Substitutions in a nanobody against an archaeal carboxylesterase

The target is a carboxylesterase from Archaea, and the sequence here may be one domain of it. The site is formed mainly by loops, with neighbouring stretches of helix and strand.

Target sequence: MRDPLVVEPSGEHDSSIIWMHGLGASAFDFYDMPRIIQRPGTRWIFPNAPVRPVTLNNGWKMPSWFDIRFLAESPEDRGRECPVEAEESSQIIRSLIQSEHEKGIPYDRIVLVGFSQGGAMSLYTGCRYPNRLGGMICLSGYLLFHDTHMGDSNDANRNTPILICHGNRDDMVPFWAAQESFHFLKEGGWPVDFEEYPIFHEISMSEIEKVGNFLSDILD

Starting nanobody: QVQLQESGGGLVQPGGSLRLSCAASGFTFSDYIMSWVRQAPGEGREWVSDINWDGDLAFYADSVKGRFTIARDNVKNTLYLLMDSLKSDDTAVYYCARPEKGRFGGDYIDYHWGQGTQVTVSS

Predicted complex (target, then binder):
């Protein structure tokens, strides 16, 4: 497994962000984000997903948090994502959370962020984590495993702030999946905020500004 | 139009070395991470290595770490793969690959591919 990329804080370490990349990408993808969302006390961790065969991409071995069998066409689709692989990847993310806490950072000063399937991992891991986190941010992703989410969730993060940002023209993760994820979490009682943008499966500068503001609201 | 053209493949004995090159044109080379991907006979494609925009950071598959070195020259728009201590398991077509999307995120499942260069490691 490839080591995470880490950007050390320029000031006294007072918070940490773990940022998961999308399918087929790497820790490089968001490595410039600390220069854009400047936070002097924040340590940024960009882990690399395990390299595994991906069914959606003809079985090619590439960085992936979990296998995806096909693109979703409706909310009733089942068996699309591999739950075993999602849990394996969640254990990697949990070990990163624990490592930051062992450095002296309170759990509620640790924020999970992800793009696409990395966004799905932010919600999956954050909602199940047994200690109160600072927040979870899902960018162009979606909520995994609706049928078991409520039963698998941990009360420690029931009141943890969640941000969902999504392109309303997204051609990889359809906008309805983001809307469904938002409504599910809101009806389940999570404090979730939702912002849409006129973009595809990508991130805009307006979206990055929203993320920065959300981080300031929860950490400053 | 995006073009990627690999060269430097060939027949080599186990323990030998090769240097692959990939000439890039039709896009701003320094705006993209670049990858080497290989495909062994009868197998799917397998990611080998990535290099960041500036060329100062790289990732390697465990199967090649310590033996292969990725590099880029942003003045010449050329990507390299220096392969040392070659094994029979390294026999494959090696592709230079650029992701379809540039910076600020994306899923990297659509790529522009070169034609590939054959590397054969045979005793």

All structures and effects on binding described here are computed predictions, not measurements. Numbering runs sequentially along each chain rather than following an antibody scheme.

At the start, the binder's CDR1 and CDR2 gather around target F28, while its framework residues R45 and W47 make backbone hydrogen bonds with target K61. CDR3 reaches target L23, D29, D32, S116 and H201. Each trial modifies the running best, which is initially this design.

Trial 1 is N52V+Y108W, and predicted affinity falls sharply. In the running best, binder N52 rests against target F28, and binder Y108 lies over target G24 and A25 while hydrogen bonding to D29 and the L23 backbone. The variant cannot be placed reliably on the target, so there are no new contacts to show which substitution does the damage.

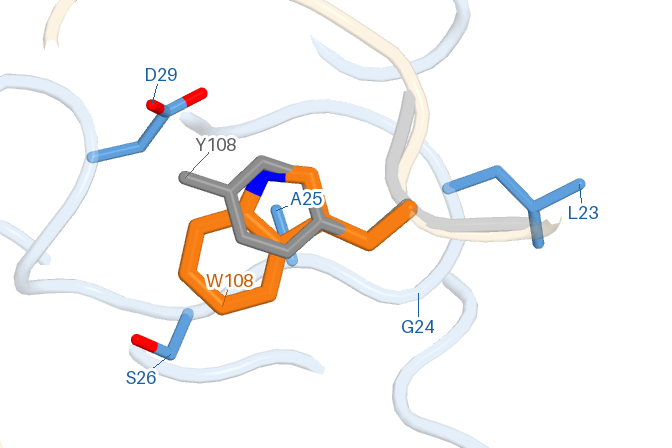
Y108W beside target L23, G24, A25 and D29, with the old side chain gray, the new one orange and target residues blue. Throughout, dashed lines are the polar contacts of just the one model drawn; only those that persist from model to model count as bonds in the text.

Trial 2, R103H+D107L, lowers predicted affinity. Binder R103 has a salt bridge to target D32, which histidine hardly reaches. Binder D107 hydrogen bonds to target S116, H201 and the L23 backbone, and leucine trades all of that for contact with target M172. Leucine's side chain cannot hydrogen bond, so it probably suits this polar spot poorly, although the lost salt bridge may also count.

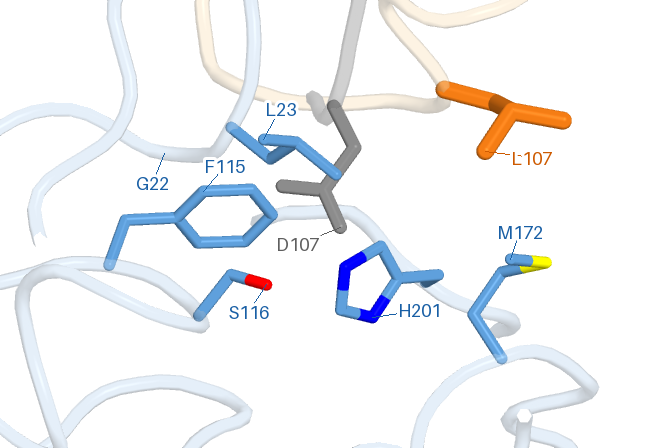
D107L among target L23, S116, M172 and H201.

With G105N+D107L in trial 3, predicted affinity falls. Binder G105 only grazes target D29, F30 and F115, and asparagine is similarly marginal beside target H201 and E202. Leucine again gives up the aspartate's hydrogen bonds to lean on target M172. That repeated loss makes D107L the likely culprit, though it is not tested alone.

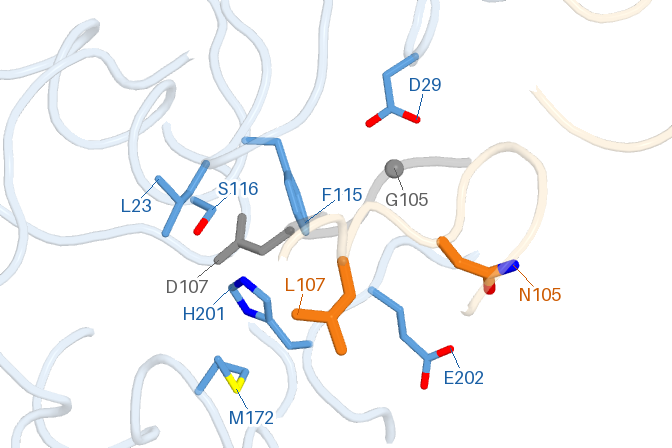
G105N+D107L with target L23, D29, S116, M172, H201 and E202.

Trial 4 makes I51W+R103L, for a large fall in predicted affinity. Binder I51 scarcely meets target F28, and tryptophan adds considerable bulk there in CDR2. Leucine removes the charge that binder R103 pairs with target D32. Either could be responsible, and the modelled complex is too uncertain to help.

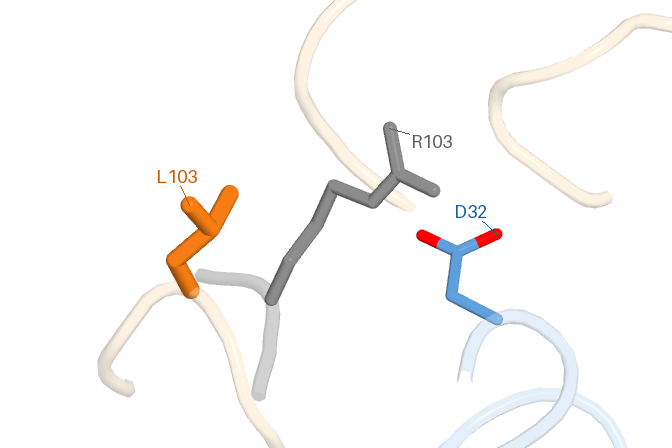
R103L next to target D32.

Trial 5 is Y108P alone, and predicted affinity falls. Proline still sits against target G24 and A25, but the hydrogen bonds to target D29 and the L23 backbone disappear. Proline has neither a hydroxyl nor a backbone NH, which suggests that covering this loop is not enough without polar pairing.

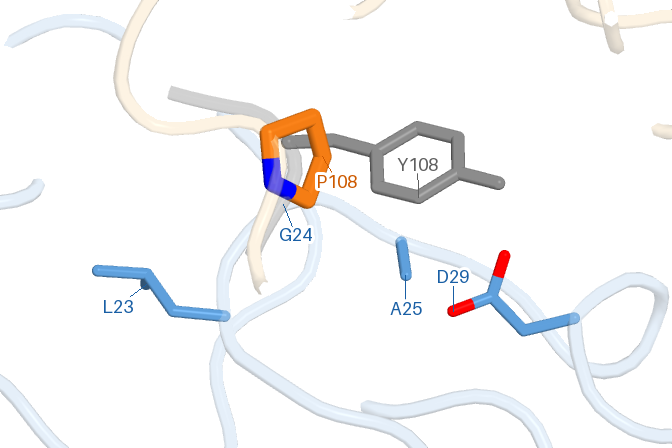
Y108P against target L23, G24, A25 and D29.

In trial 6, I33T+F104R leaves predicted affinity about level. Threonine keeps the contact that binder I33 has with target F28. At binder position 104, arginine exchanges phenylalanine's contact with target I36 for contacts with F30 and M33 and a salt bridge to D32. Meanwhile binder W53 comes away from target F28, so gains and losses may cancel. Neither substitution is kept.

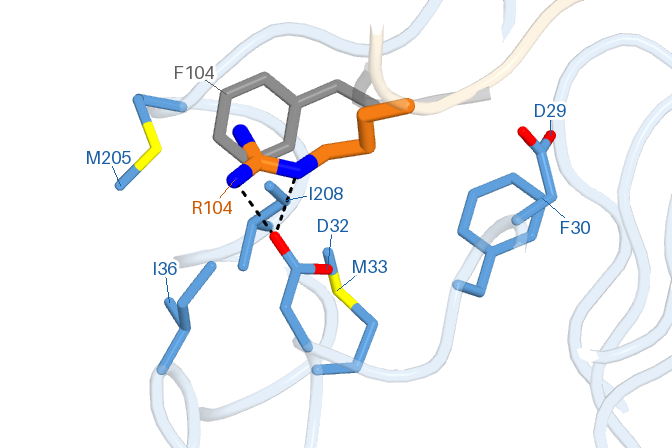
F104R near target F30, D32, M33 and I36.

Trial 7 combines R103Y+D107V, and predicted affinity falls steeply. The pair removes the charge facing target D32 and the carboxylate that bonds to target S116 and H201. This echoes trial 2, but no dependable bound arrangement emerges, so the explanation rests on the old contacts alone.

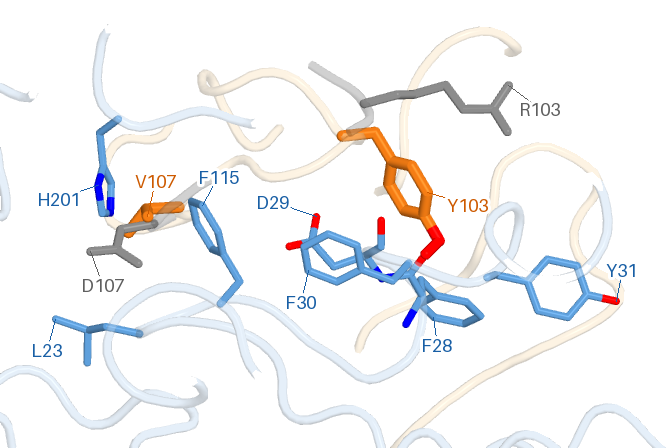
R103Y+D107V with target L23, D29, F30, F115 and H201.

Trial 8 is G105Y+Y111F, and predicted affinity rises. Where glycine offers almost nothing, binder Y105 nestles against target D29, F30, D32, M33 and I203 and hydrogen bonds to D32. An aromatic ring with a polar tip suits such a hydrophobic patch edged by acids. Binder position 111 goes from brushing target G24 to having no lasting contact, so the new tyrosine is the more plausible cause, although the pair is not separated. Both substitutions enter the running best.

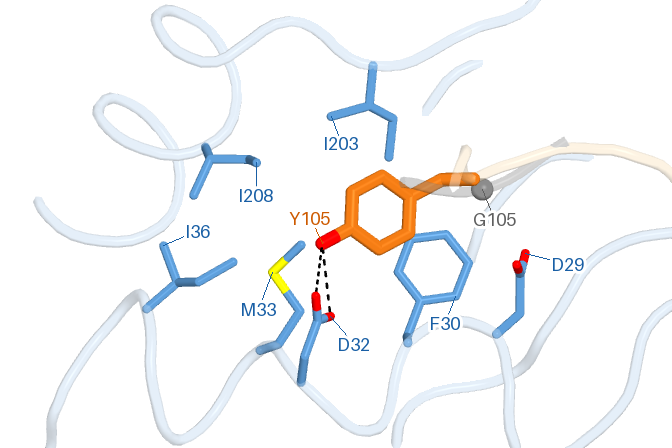
G105Y among target D29, F30, D32, M33 and I203.

Y105H+Y108Q, in trial 9, brings a fall in predicted affinity. Histidine leaves the patch that binder Y105 occupies and touches target E202 instead. Glutamine preserves binder Y108's hydrogen bonds to target L23 and D29, though it packs less against D29. The vacated patch looks like the larger loss, but both changes may contribute.

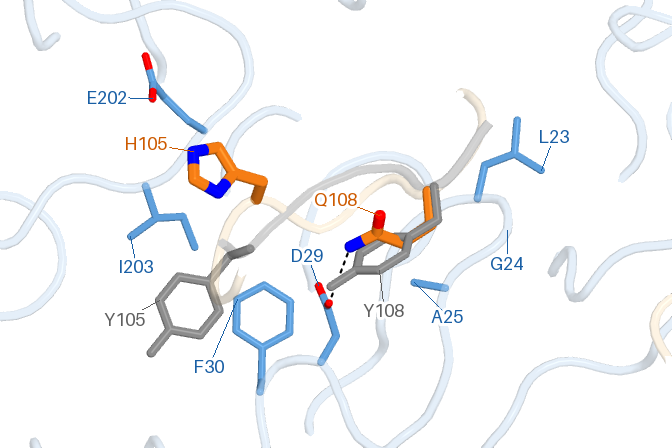
Y105H+Y108Q with target L23, D29, F30, E202 and I203.

Trial 10 applies Y108P to the current running best, and predicted affinity falls. As in trial 5, proline keeps target G24 and A25 but forfeits the bonds to L23 and D29. The backbone of binder G106 also loses its hydrogen bond to target D29, hinting that proline disturbs the neighbouring loop.

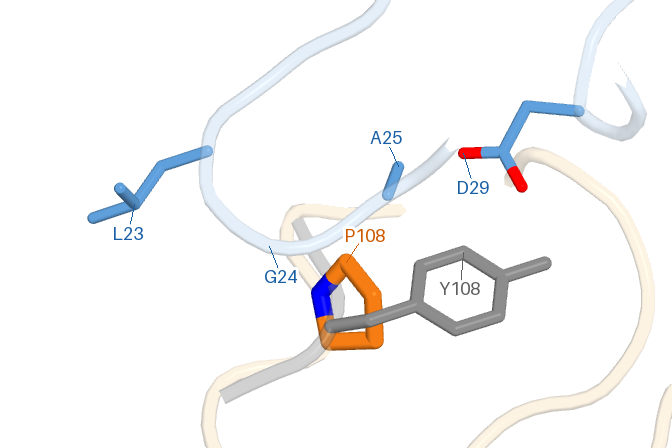
Y108P beside target L23, G24, A25 and D29.

With G102K+F104R in trial 11, predicted affinity rises. Binder position 102 has no persistent target contact as either glycine or lysine. Binder F104, having lost target I36 in trial 8, now only skims D29, whereas arginine forms a salt bridge with target D32. Binder Y105 also gains a backbone hydrogen bond to target D29, while binder I33 slips off target F28. Arginine may do better than in trial 6 because there is little phenylalanine packing left to sacrifice, but its companion substitution differs too. Both are carried forward.

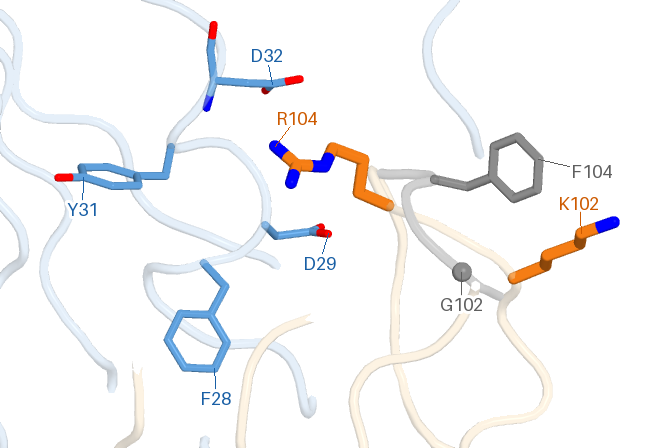
G102K+F104R near target F28, D29, Y31 and D32.

Trial 12 is the single substitution D50N, and predicted affinity rises greatly. Binder D50, in CDR2, is only in glancing contact with target S26 and F28. Asparagine hydrogen bonds to that serine and lies against the phenylalanine. Binder I33 also regains target F28, and binder W47 picks up target M62 and P63, although some other contacts lapse. The two side chains are nearly the same size, so the likely reason is chemical: a neutral amide costs less to bury beside an aromatic ring, and it can donate a hydrogen bond. D50N joins the running best.

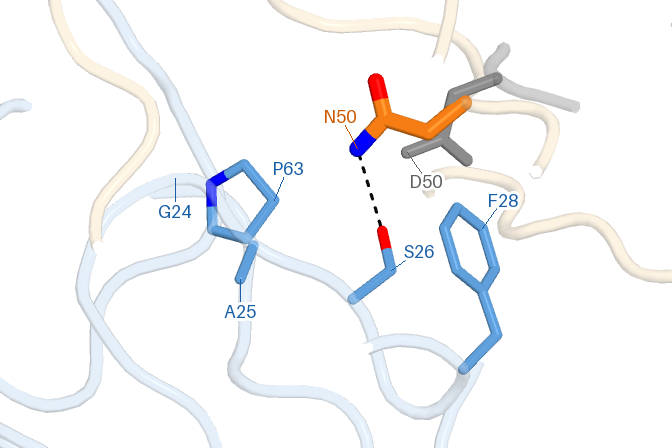
D50N with target G24, A25, S26, F28 and P63.

Trial 13, N50D+Y105G, sends predicted affinity far down. Both positions return to their starting residues. Aspartate loses the bond to target S26 and most of the contact with F28. Glycine keeps the backbone bond to target D29 but surrenders all of the tyrosine's side-chain contacts. Given trial 12, N50D could explain much of the fall, so the share due to Y105G is uncertain.

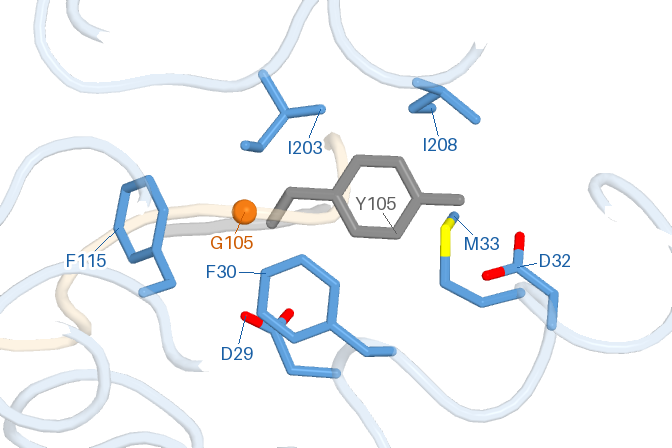
Y105G among target D29, F30, D32, M33 and I203.

In trial 14, Y105W+Y108R makes predicted affinity fall. Tryptophan covers much of binder Y105's patch, still bonds to target D32 and extends to I36 and I208, but loses both packing and the backbone bond at target D29. Arginine at binder position 108 retains the backbone bond to target L23 and forms a salt bridge with D29 in place of tyrosine's packing and hydrogen bond. These contacts look reasonable and do not clearly explain the result.

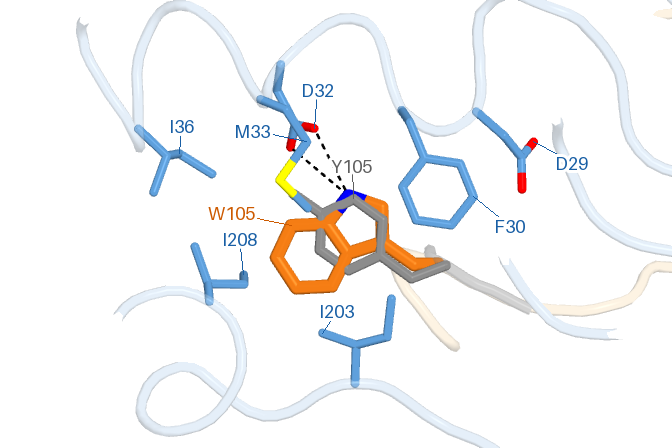
Y105W with target D29, F30, D32, M33, I36, I203 and I208.

The best design overall comes from trial 12. It carries D50N+G102K+F104R+G105Y+Y111F, and its predicted affinity is far above that of the start, with a confidently modelled interface.

Final nanobody: QVQLQESGGGLVQPGGSLRLSCAASGFTFSDYIMSWVRQAPGEGREWVSNINWDGDLAFYADSVKGRFTIARDNVKNTLYLLMDSLKSDDTAVYYCARPEKKRRYGDYIDFHWGQGTQVTVSS

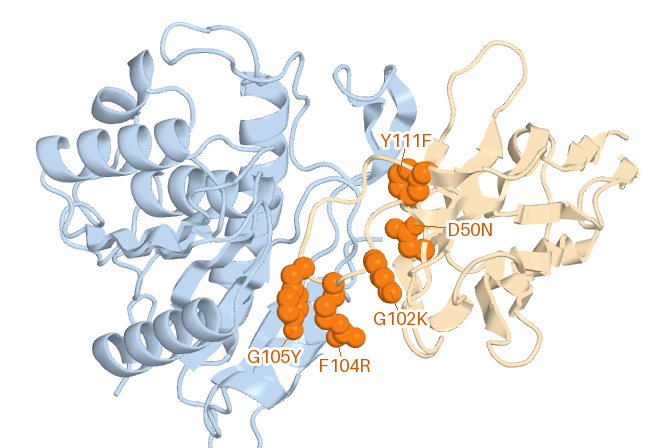
The whole final complex, with the target pale blue, the binder pale orange and side chains that differ from the start as orange spheres.

The predictions favor a binder that surrounds target F28 using I33, N50, N52, W53 and L57, and meets the target strand around W60 and K61 using framework R45, W47 and W113. The clearest preference is for a neutral amide over an acid at binder position 50, facing target S26. In CDR3, they favor tyrosine at 108 for packing and hydrogen bonding along the target loop around G24. On the weaker evidence of paired substitutions, they also favor tyrosine at 105 for target F30, M33 and I203, aspartate at 107 for target S116 and H201, and arginines at 103 and 104, which end up paired with target E202 and D32 respectively. The separate value of binder K102 and F111 is unknown.

The things to avoid in the binder, by these predictions, are proline at 108, aspartate at 50 and probably hydrophobic side chains at 107. Extra bulk is no shortcut either, since every variant that introduces a tryptophan has lower predicted affinity.